The surface this binder covers is mostly helical. One long helix near the start of the target offers a greasy stripe of alanine, valine and leucine, then turns charged further along. Beside it lies a second patch, where a tyrosine, a lysine, a cysteine and a threonine sit next to a proline-containing loop and the chain's tail. The target is the potassium channel tetramerisation-type BTB domain-containing protein from Skeletonema marinoi, possibly just one domain of it. Every structure and every outcome here is computed, and nothing has been tested at the bench.

Target sequence: MTEPTESITNAVTHLHNLLQTKEKELKEREADFSRRVKLFETTNPAMGSDNDILQLNVGGRTNIAVLRNLLTQFEGSMLAAKFSGRWDDSMEKDRDGNIFVDQDPENFMLLVNYLRMRMNNQLKRVPNAHRPKPTYKLCTMLEYYNLLPGVYP

Starting binder, 88 residues: SLMIKTLKELAKALKKKMKEEMDEDDEEDMEDFEKDMKELEKKLDKLEKEGDVSEEKIMEAVKKFARIRMAAKFLIRAKRKAKEKENN

The predicted pose of the binder on its target:
């Protein structure tokens, strides 16, 4: 009979190393993707204007109008890439033509409010007092958009 | 299949860690975290039953767990910082 405890311990150690490696790869791939998007944008100018007003439907909440410039502040983020203007025609729209954003509207508006404050004050870092309270949902959304280190350095 | 069982054990450990670090004021965060973990655990149970699990499906489950873990670790760190400031 084999030694189950040693076999289980080896499997846990291997998976832990795999998970750490995968987390590192995701961070590096996000950084590499961001760098490639920036290079592509330099070579192929954005199709949209910074002053374009985007009409959004966030998880069913409409009448949300934001400047493209607001959503693209973090160069290299997934959010900036999505709303760069390059994908406007292929993005999902609701029946009124609003860009559908499949996110929780409360958490997305927390992000929008943060970005609006950052843009209006021309800050690279928003003071701690103006950052939204971190919650699991907010952190999950920021991680999805590659914004977690930018919003919470 | 040993990797799936190990991932399930790591998921249980993360759930235990979150319960230890979160209190009654964090009920919403715990509910949202538990929902994601339940979805992951359902996927892991399904993969365990399939018997012929592709590497792609395993890596997708690892990726999903990694994202949940990163959000949870940040939230735990934020809670610890808040407790340190409160005690000072």
């Amino acid at each position: 009979m084999t030694e189950p405890t040693e076999s289980i311990t080896n499997a846990v150690t291997h998976l832990h190393n795999l998970l750490q490696t995968k987390e590192k790869e995701l961070k590096e791939r996000e950084a590499d993707f961001s760098r490639r998007v920036k290079l592509f944008e330099t070579t192929n100018p954005a199709m949209g204007s910074d002053n374009d007003i985007l009409q959004l439907n966030v998880g069913g909440r409409t009448n949300i109008a934001v400047l493209r410039n607001l959503l693209t502040q973090f160069e290299g983020s997934m959010l900036a890439a999505k709303f760069s203007g390059r994908w406007d025609d292929s993005m999902e729209k609701d029946r009124d033509g609003n860009i559908f954003v499949d996110q929780d509207p409360e958490n997305f508006m927390l992000l929008v409010n943060y970005l609006r404050m950052r843009m209006n004050n021309q800050l690279k870092r928003v003071p701690n007092a103006h950052r939204p309270k971190p919650t699991y949902k907010l952190c999950t959304m920021l991680e999805y958009y590659n914004l977690l280190p930018g919003v919470y350095p | 299949s040993l990797m799936i069982k190990t991932l399930k054990e790591l998921a249980k450990a993360l759930k235990k860690k979150m319960k230890e670090e979160m209190d009654e004021d964090d009920e919403e965060d715990m509910e949202d975290f538990e929902k994601d973990m339940k979805e992951l655990e359902k996927k892991l149970d399904k993969l365990e039953k399939e018997g012929d699990v592709s590497e792609e499906k395993i890596m997708e489950a690892v990726k999903k767990f990694a994202r949940i873990r990163m959000a949870a670790k940040f939230l735990i760190r934020a809670k610890r910082k808040a407790k340190e400031k409160e005690n000072n």

The starting binder is a bundle of three helices. In the model, helix 1 lays L2, M3, T6, L7 and L10 along the target's A11, V12, L15, L18 and L19. Helix 2 brings D29, D32, F33 and D36 to the target's Y136, with D32 also touching K137. Helix 3 runs between the two patches, from M59 near the target's K22 to F74 and L75 near the target's P134, C139, L148 and Y152. Each trial below changes one residue of the running best.

Does the M59Y variant, early in helix 3, represent an improvement in binding to the target?

Prediction: Yes, an improvement. M59Y joins the running best. M59 rests on the target's K22, whereas Y59 only grazes the target's E25 and R29. Further along helix 3, R77 and K81 gain hydrogen bonds to the target's backbone at Y152 and P153, while R67 loses its salt bridge with the target's E30. The direct contacts of Y59 are too thin to explain the gain.

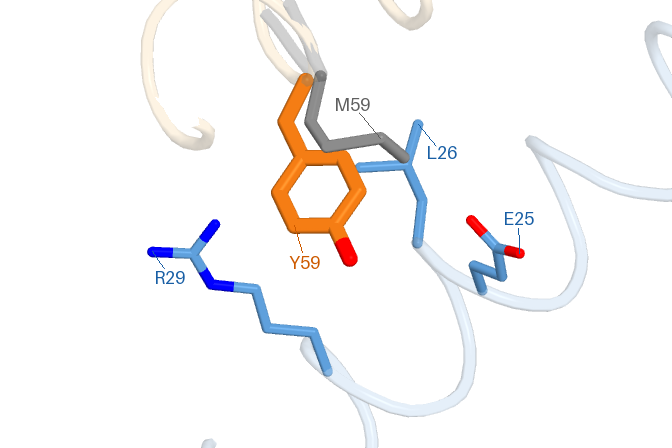
M59Y, with the old side chain in gray, the new one in orange and the target's E25, L26 and R29 in blue; the old binder is laid onto the new pose. Throughout, dashed lines are the polar contacts of just the one model drawn; the description keeps to bonds found in a majority of the models.

If L10I were adopted in helix 1, would it be worth keeping for binding purposes?

Prediction: No, binding declines with it. The running best keeps L10. This swaps one greasy side chain for another of equal size but different branching. L10 packs against the target's L15, and I10 touches L15, H16 and L19. More local contact with a worse result means the contacts at this position don't explain the drop, though the backbone hydrogen bonds of R77 and K81 disappear in the same model.

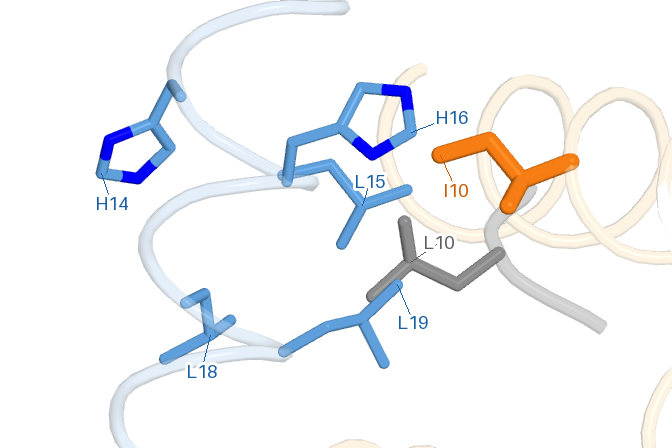
L10I beside the target's H14, L15, H16, L18 and L19.

What's the binding outcome of F74V, in the second half of helix 3?

Prediction: An improvement. V74 enters the running best. F74 leans on the target's L148, P149 and Y152. The smaller V74 keeps L148 and Y152, gives up P149, and reaches P134 and C139. A compact greasy side chain probably fits this mixed pocket better than a bulky aromatic ring, even though K81 loses its hydrogen bond to the backbone of the target's P153.

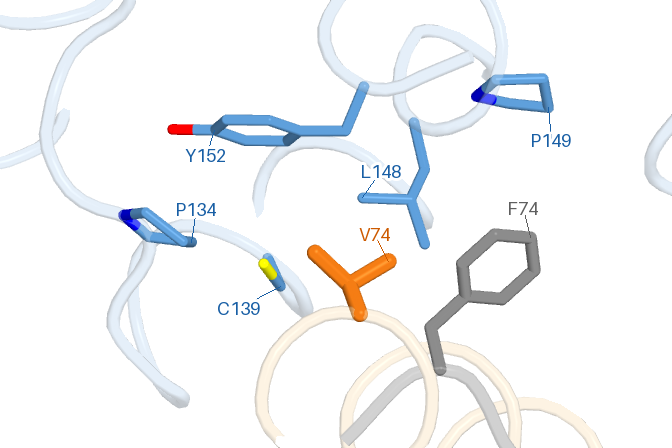
F74V beside the target's P134, C139, L148, P149 and Y152.

Does the A71I variant, one turn before V74, represent an improvement in binding to the target?

Prediction: Yes, an improvement. I71 is carried forward. A71 already touches the target's Y136 and C139, and I71 holds both while adding T140. The likely reason is size: isoleucine offers more greasy surface than alanine, and there appears to be room for it. The change has small costs nearby, as I68 loses its packing on Y136 and M70 its packing on the target's L26 and E143.

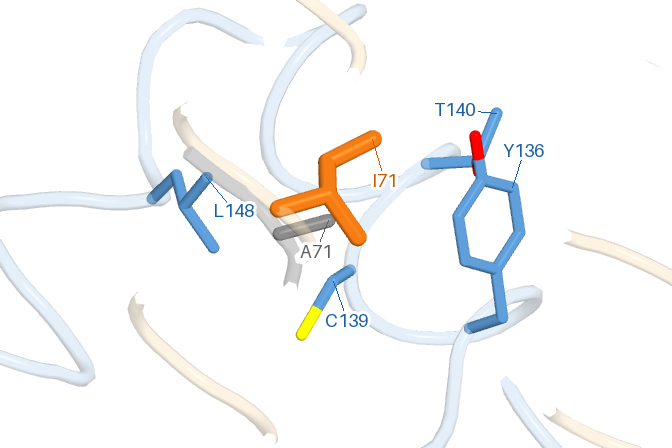
A71I beside the target's Y136, C139, T140 and L148.

If R77F were adopted near the end of helix 3, would it be worth keeping for binding purposes?

Prediction: Not especially; binding barely changes. The running best keeps R77. The R77 side chain hydrogen-bonds to the target's backbone at Y152 and P153, and F77 finds no lasting contact at all. Losing those bonds without a visible penalty suggests that they contribute little, perhaps because they sit at the rim of the interface.

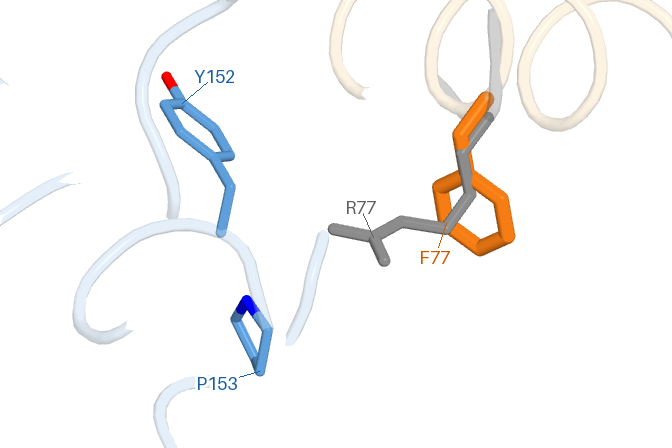
R77F beside the target's Y152 and P153.

What's the binding outcome of L75R, also in helix 3?

Prediction: A reduction. L75 stays in the running best. L75 packs against the target's P134, T135 and Y136. R75 keeps only T135 and brings its positive charge close to another one, the target's K133. Lost greasy contact and charge repulsion both plausibly count against it. Elsewhere, Y59 and V62 pick up the target's L18, which evidently doesn't make up for the loss.

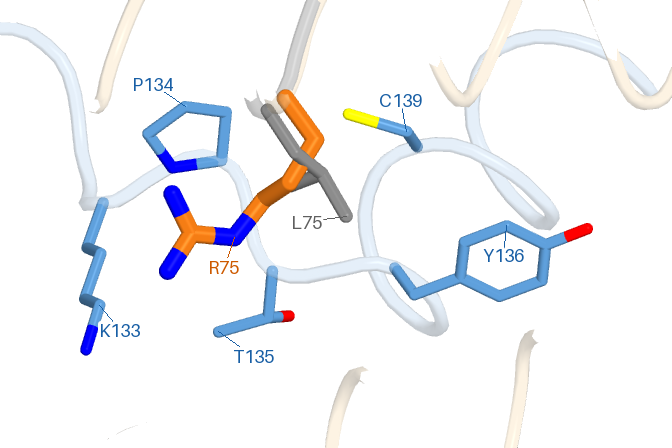
L75R beside the target's K133, P134, T135, Y136 and C139.

Does the D29L variant, in helix 2, represent an improvement in binding to the target?

Prediction: No, a regression. D29 remains in the running best. The D29 side chain hydrogen-bonds to the backbone of the target's Y136 and packs on T135 and Y136. L29 cannot make that bond and merely brushes P134 and Y136. The likely reason is the loss of a polar, hydrogen-bonding group where the target's backbone offers it a partner.

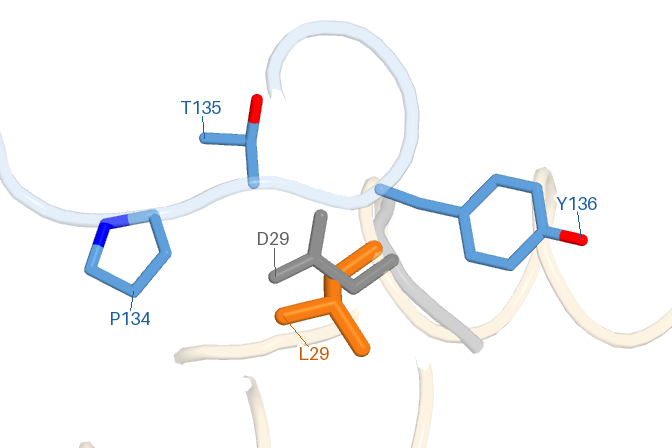
D29L beside the target's P134, T135 and Y136.

If L2K were adopted at the start of helix 1, would it be worth keeping for binding purposes?

Prediction: Not especially; binding barely changes. The running best keeps L2. L2 packs on the target's S7, I8 and A11, while K2 lightly touches S7 and A11 only. Trading a greasy side chain for a charged one would normally hurt in a buried spot, so this end of the helix is probably not a critical anchor.

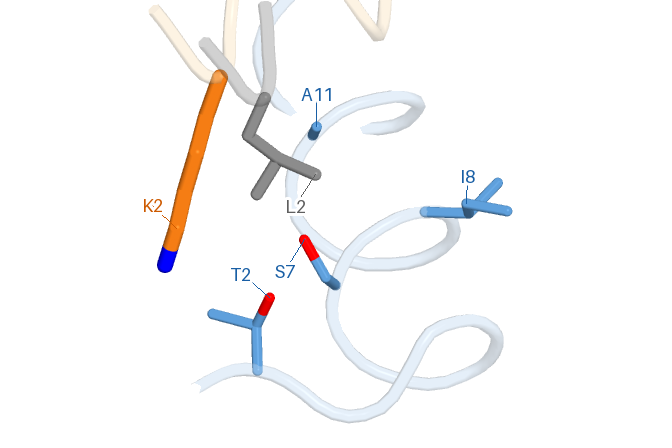
L2K beside the target's T2, S7, I8 and A11.

What's the binding outcome of K63E, in the first half of helix 3?

Prediction: No meaningful shift. K63 stays. K63 lies against the target's K22, two positive charges side by side, and E63 turns that into a salt bridge. On paper this is a clear electrostatic gain, yet the ranking hardly moves. Around it, V62 gains the target's L18 and Y59 loses its hydrogen bond to K22. One inference is that a salt bridge here, likely exposed to water, is worth little.

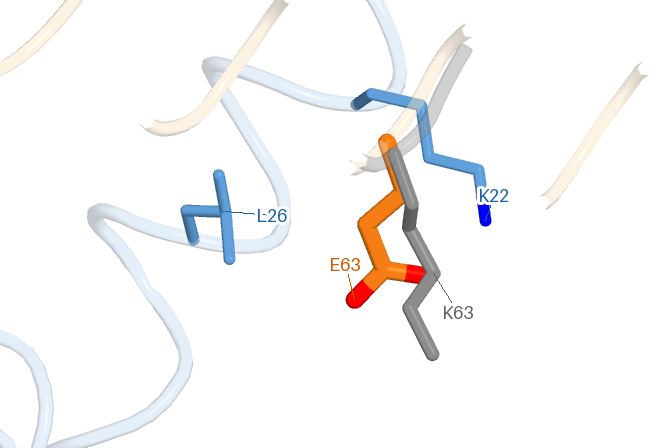
K63E beside the target's K22 and L26.

Does the M70D variant, in the middle of helix 3, represent an improvement in binding to the target?

Prediction: Yes, an improvement. D70 joins the running best. M70 packs on the target's E23, and D70 lets that go, grazing only L148. F65 also loses its contact with the target's L19. With contacts lost and almost none gained, the model's contacts do not explain why this variant ranks higher.

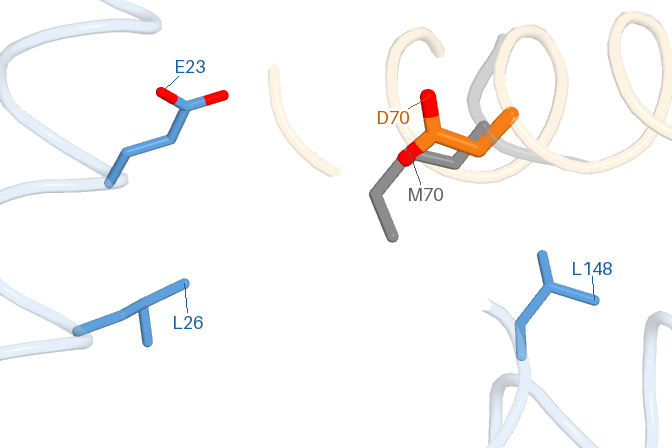
M70D beside the target's E23, L26 and L148.

If K81G were adopted toward the end of helix 3, would it be worth keeping for binding purposes?

Prediction: Not especially; binding barely changes. The running best retains K81. K81 only skims the target's N128, and G81 touches nothing. R77 also drops its hydrogen bond to the backbone of the target's P153. With so little contact to begin with, there is little to lose here.

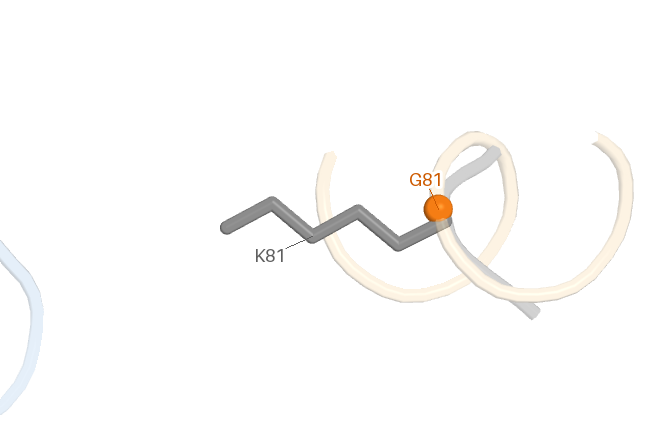
K81G, with the old binder laid onto the new pose; no target residue is close enough to be drawn.

What's the binding outcome of R67K, in helix 3?

Prediction: No meaningful shift. R67 stays in place. R67 packs on the target's E143 and forms a salt bridge with it. K67 still packs on E143, but the salt bridge is no longer seen. Both side chains are positively charged, so lysine probably keeps much of the attraction to this glutamate.

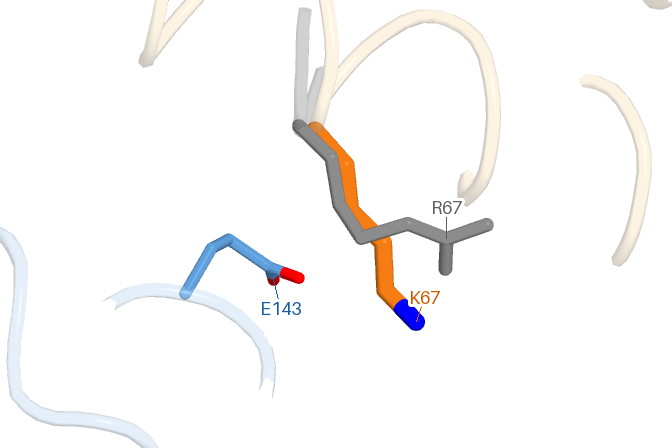
R67K beside the target's E143.

Does the L10S variant, in helix 1, represent an improvement in binding to the target?

Prediction: No; binding is neither better nor worse. L10 is kept. L10 packs on the target's L15, and the small, polar S10 barely reaches it. Since this loss of greasy contact costs nothing visible, L10's own packing is probably not essential. That leaves the decline seen with L10I, which touched more of the target, still unexplained.

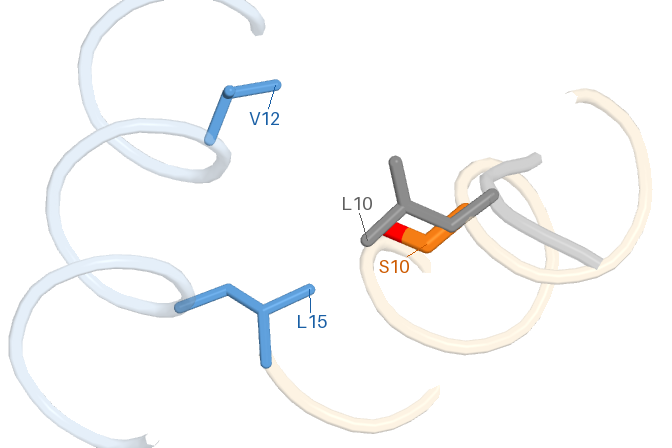
L10S beside the target's V12 and L15.

If I68V were adopted in helix 3, would it be worth keeping for binding purposes?

Prediction: Not especially; binding barely changes. The running best keeps I68. Both I68 and V68 make only marginal contact with the target's Y136. The two side chains are greasy and similar in shape, differing by a single carbon, so a flat result is unsurprising.

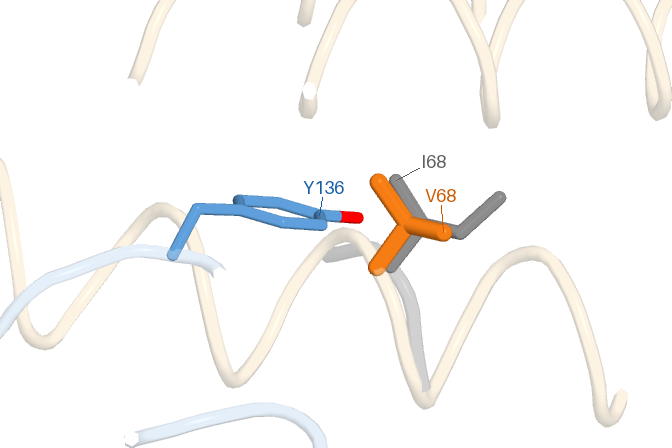
I68V beside the target's Y136.

What's the binding outcome of D29E, in helix 2?

Prediction: No meaningful shift. D29 stays. E29 keeps the side-chain hydrogen bond to the backbone of the target's Y136 and the packing on T135, losing only the packing on Y136. Set beside the decline with D29L, this suggests that the acidic group matters more than the exact length of the side chain.

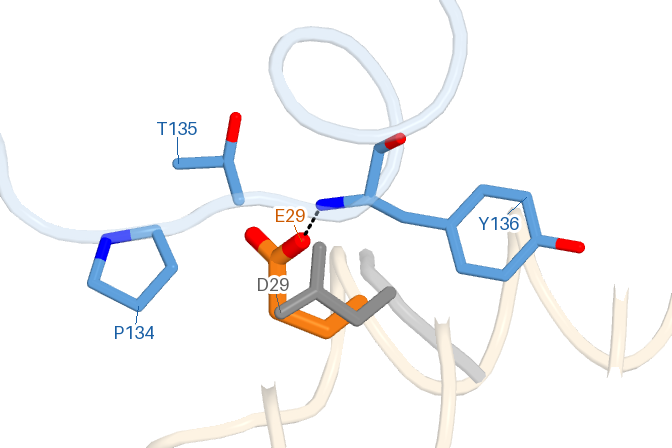
D29E beside the target's P134, T135 and Y136.

Does the R77Y variant, near the end of helix 3, represent an improvement in binding to the target?

Prediction: No; binding is neither better nor worse. R77 is kept. R77 hydrogen-bonds to the backbone of the target's P153, while Y77 just brushes N128. As with R77F, the bond goes and the ranking holds, which again suggests a tolerant position.

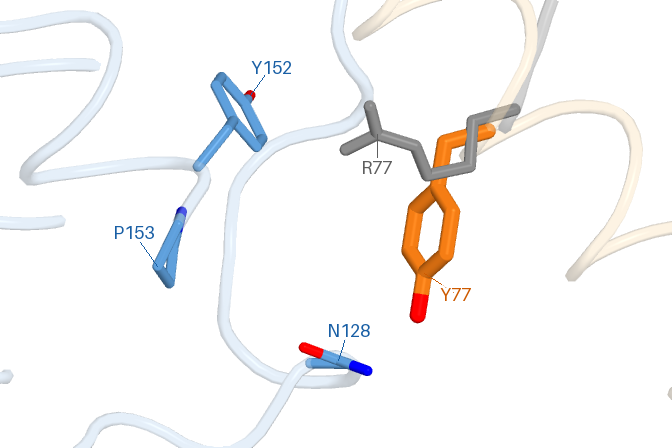
R77Y beside the target's N128, Y152 and P153.

The overall best is therefore the starting binder with M59Y/F74V/A71I/M70D. It is predicted to bind far better than the start, and its modelled interface is a confident one.

Final binder: SLMIKTLKELAKALKKKMKEEMDEDDEEDMEDFEKDMKELEKKLDKLEKEGDVSEEKIYEAVKKFARIRDIAKVLIRAKRKAKEKENN

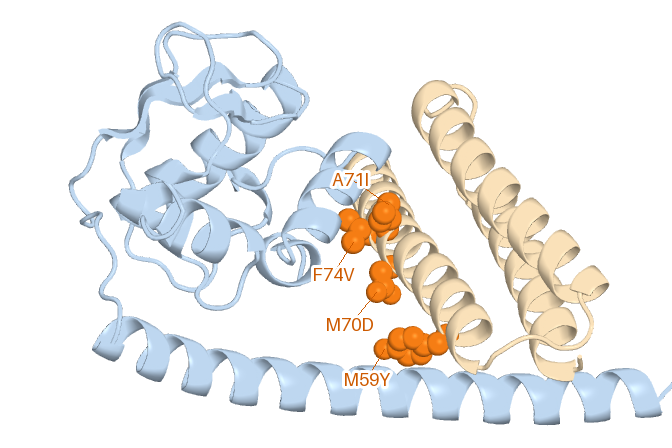
The whole final complex, with the target in pale blue, the binder in pale orange and the side chains that differ from the start as orange spheres.

What does this target want from a binder? The predictions point first to the patch around the target's Y136, C139, L148 and Y152. There they favor greasy side chains of moderate size from helix 3: isoleucine at 71, valine rather than phenylalanine at 74, and leucine at 75, where an arginine next to the target's K133 is best avoided. At 29 they favor an acidic side chain that can hydrogen-bond to the backbone of Y136; aspartate and glutamate do equally well, and leucine does not.

Along the target's first helix, the picture is looser. Tyrosine at 59 and aspartate at 70 are both favored, but their contacts don't say why, so neither supports a general rule. Position 10 tolerates serine yet not isoleucine, a warning that more contact is not always better. Positions 2, 63, 67, 68, 77 and 81 accept the substitutions tried without a clear change, which makes them poor places to look for large gains with similar swaps. An added salt bridge or a lost hydrogen bond at the rim shifts these predictions less than a well-sized greasy side chain in the central patch.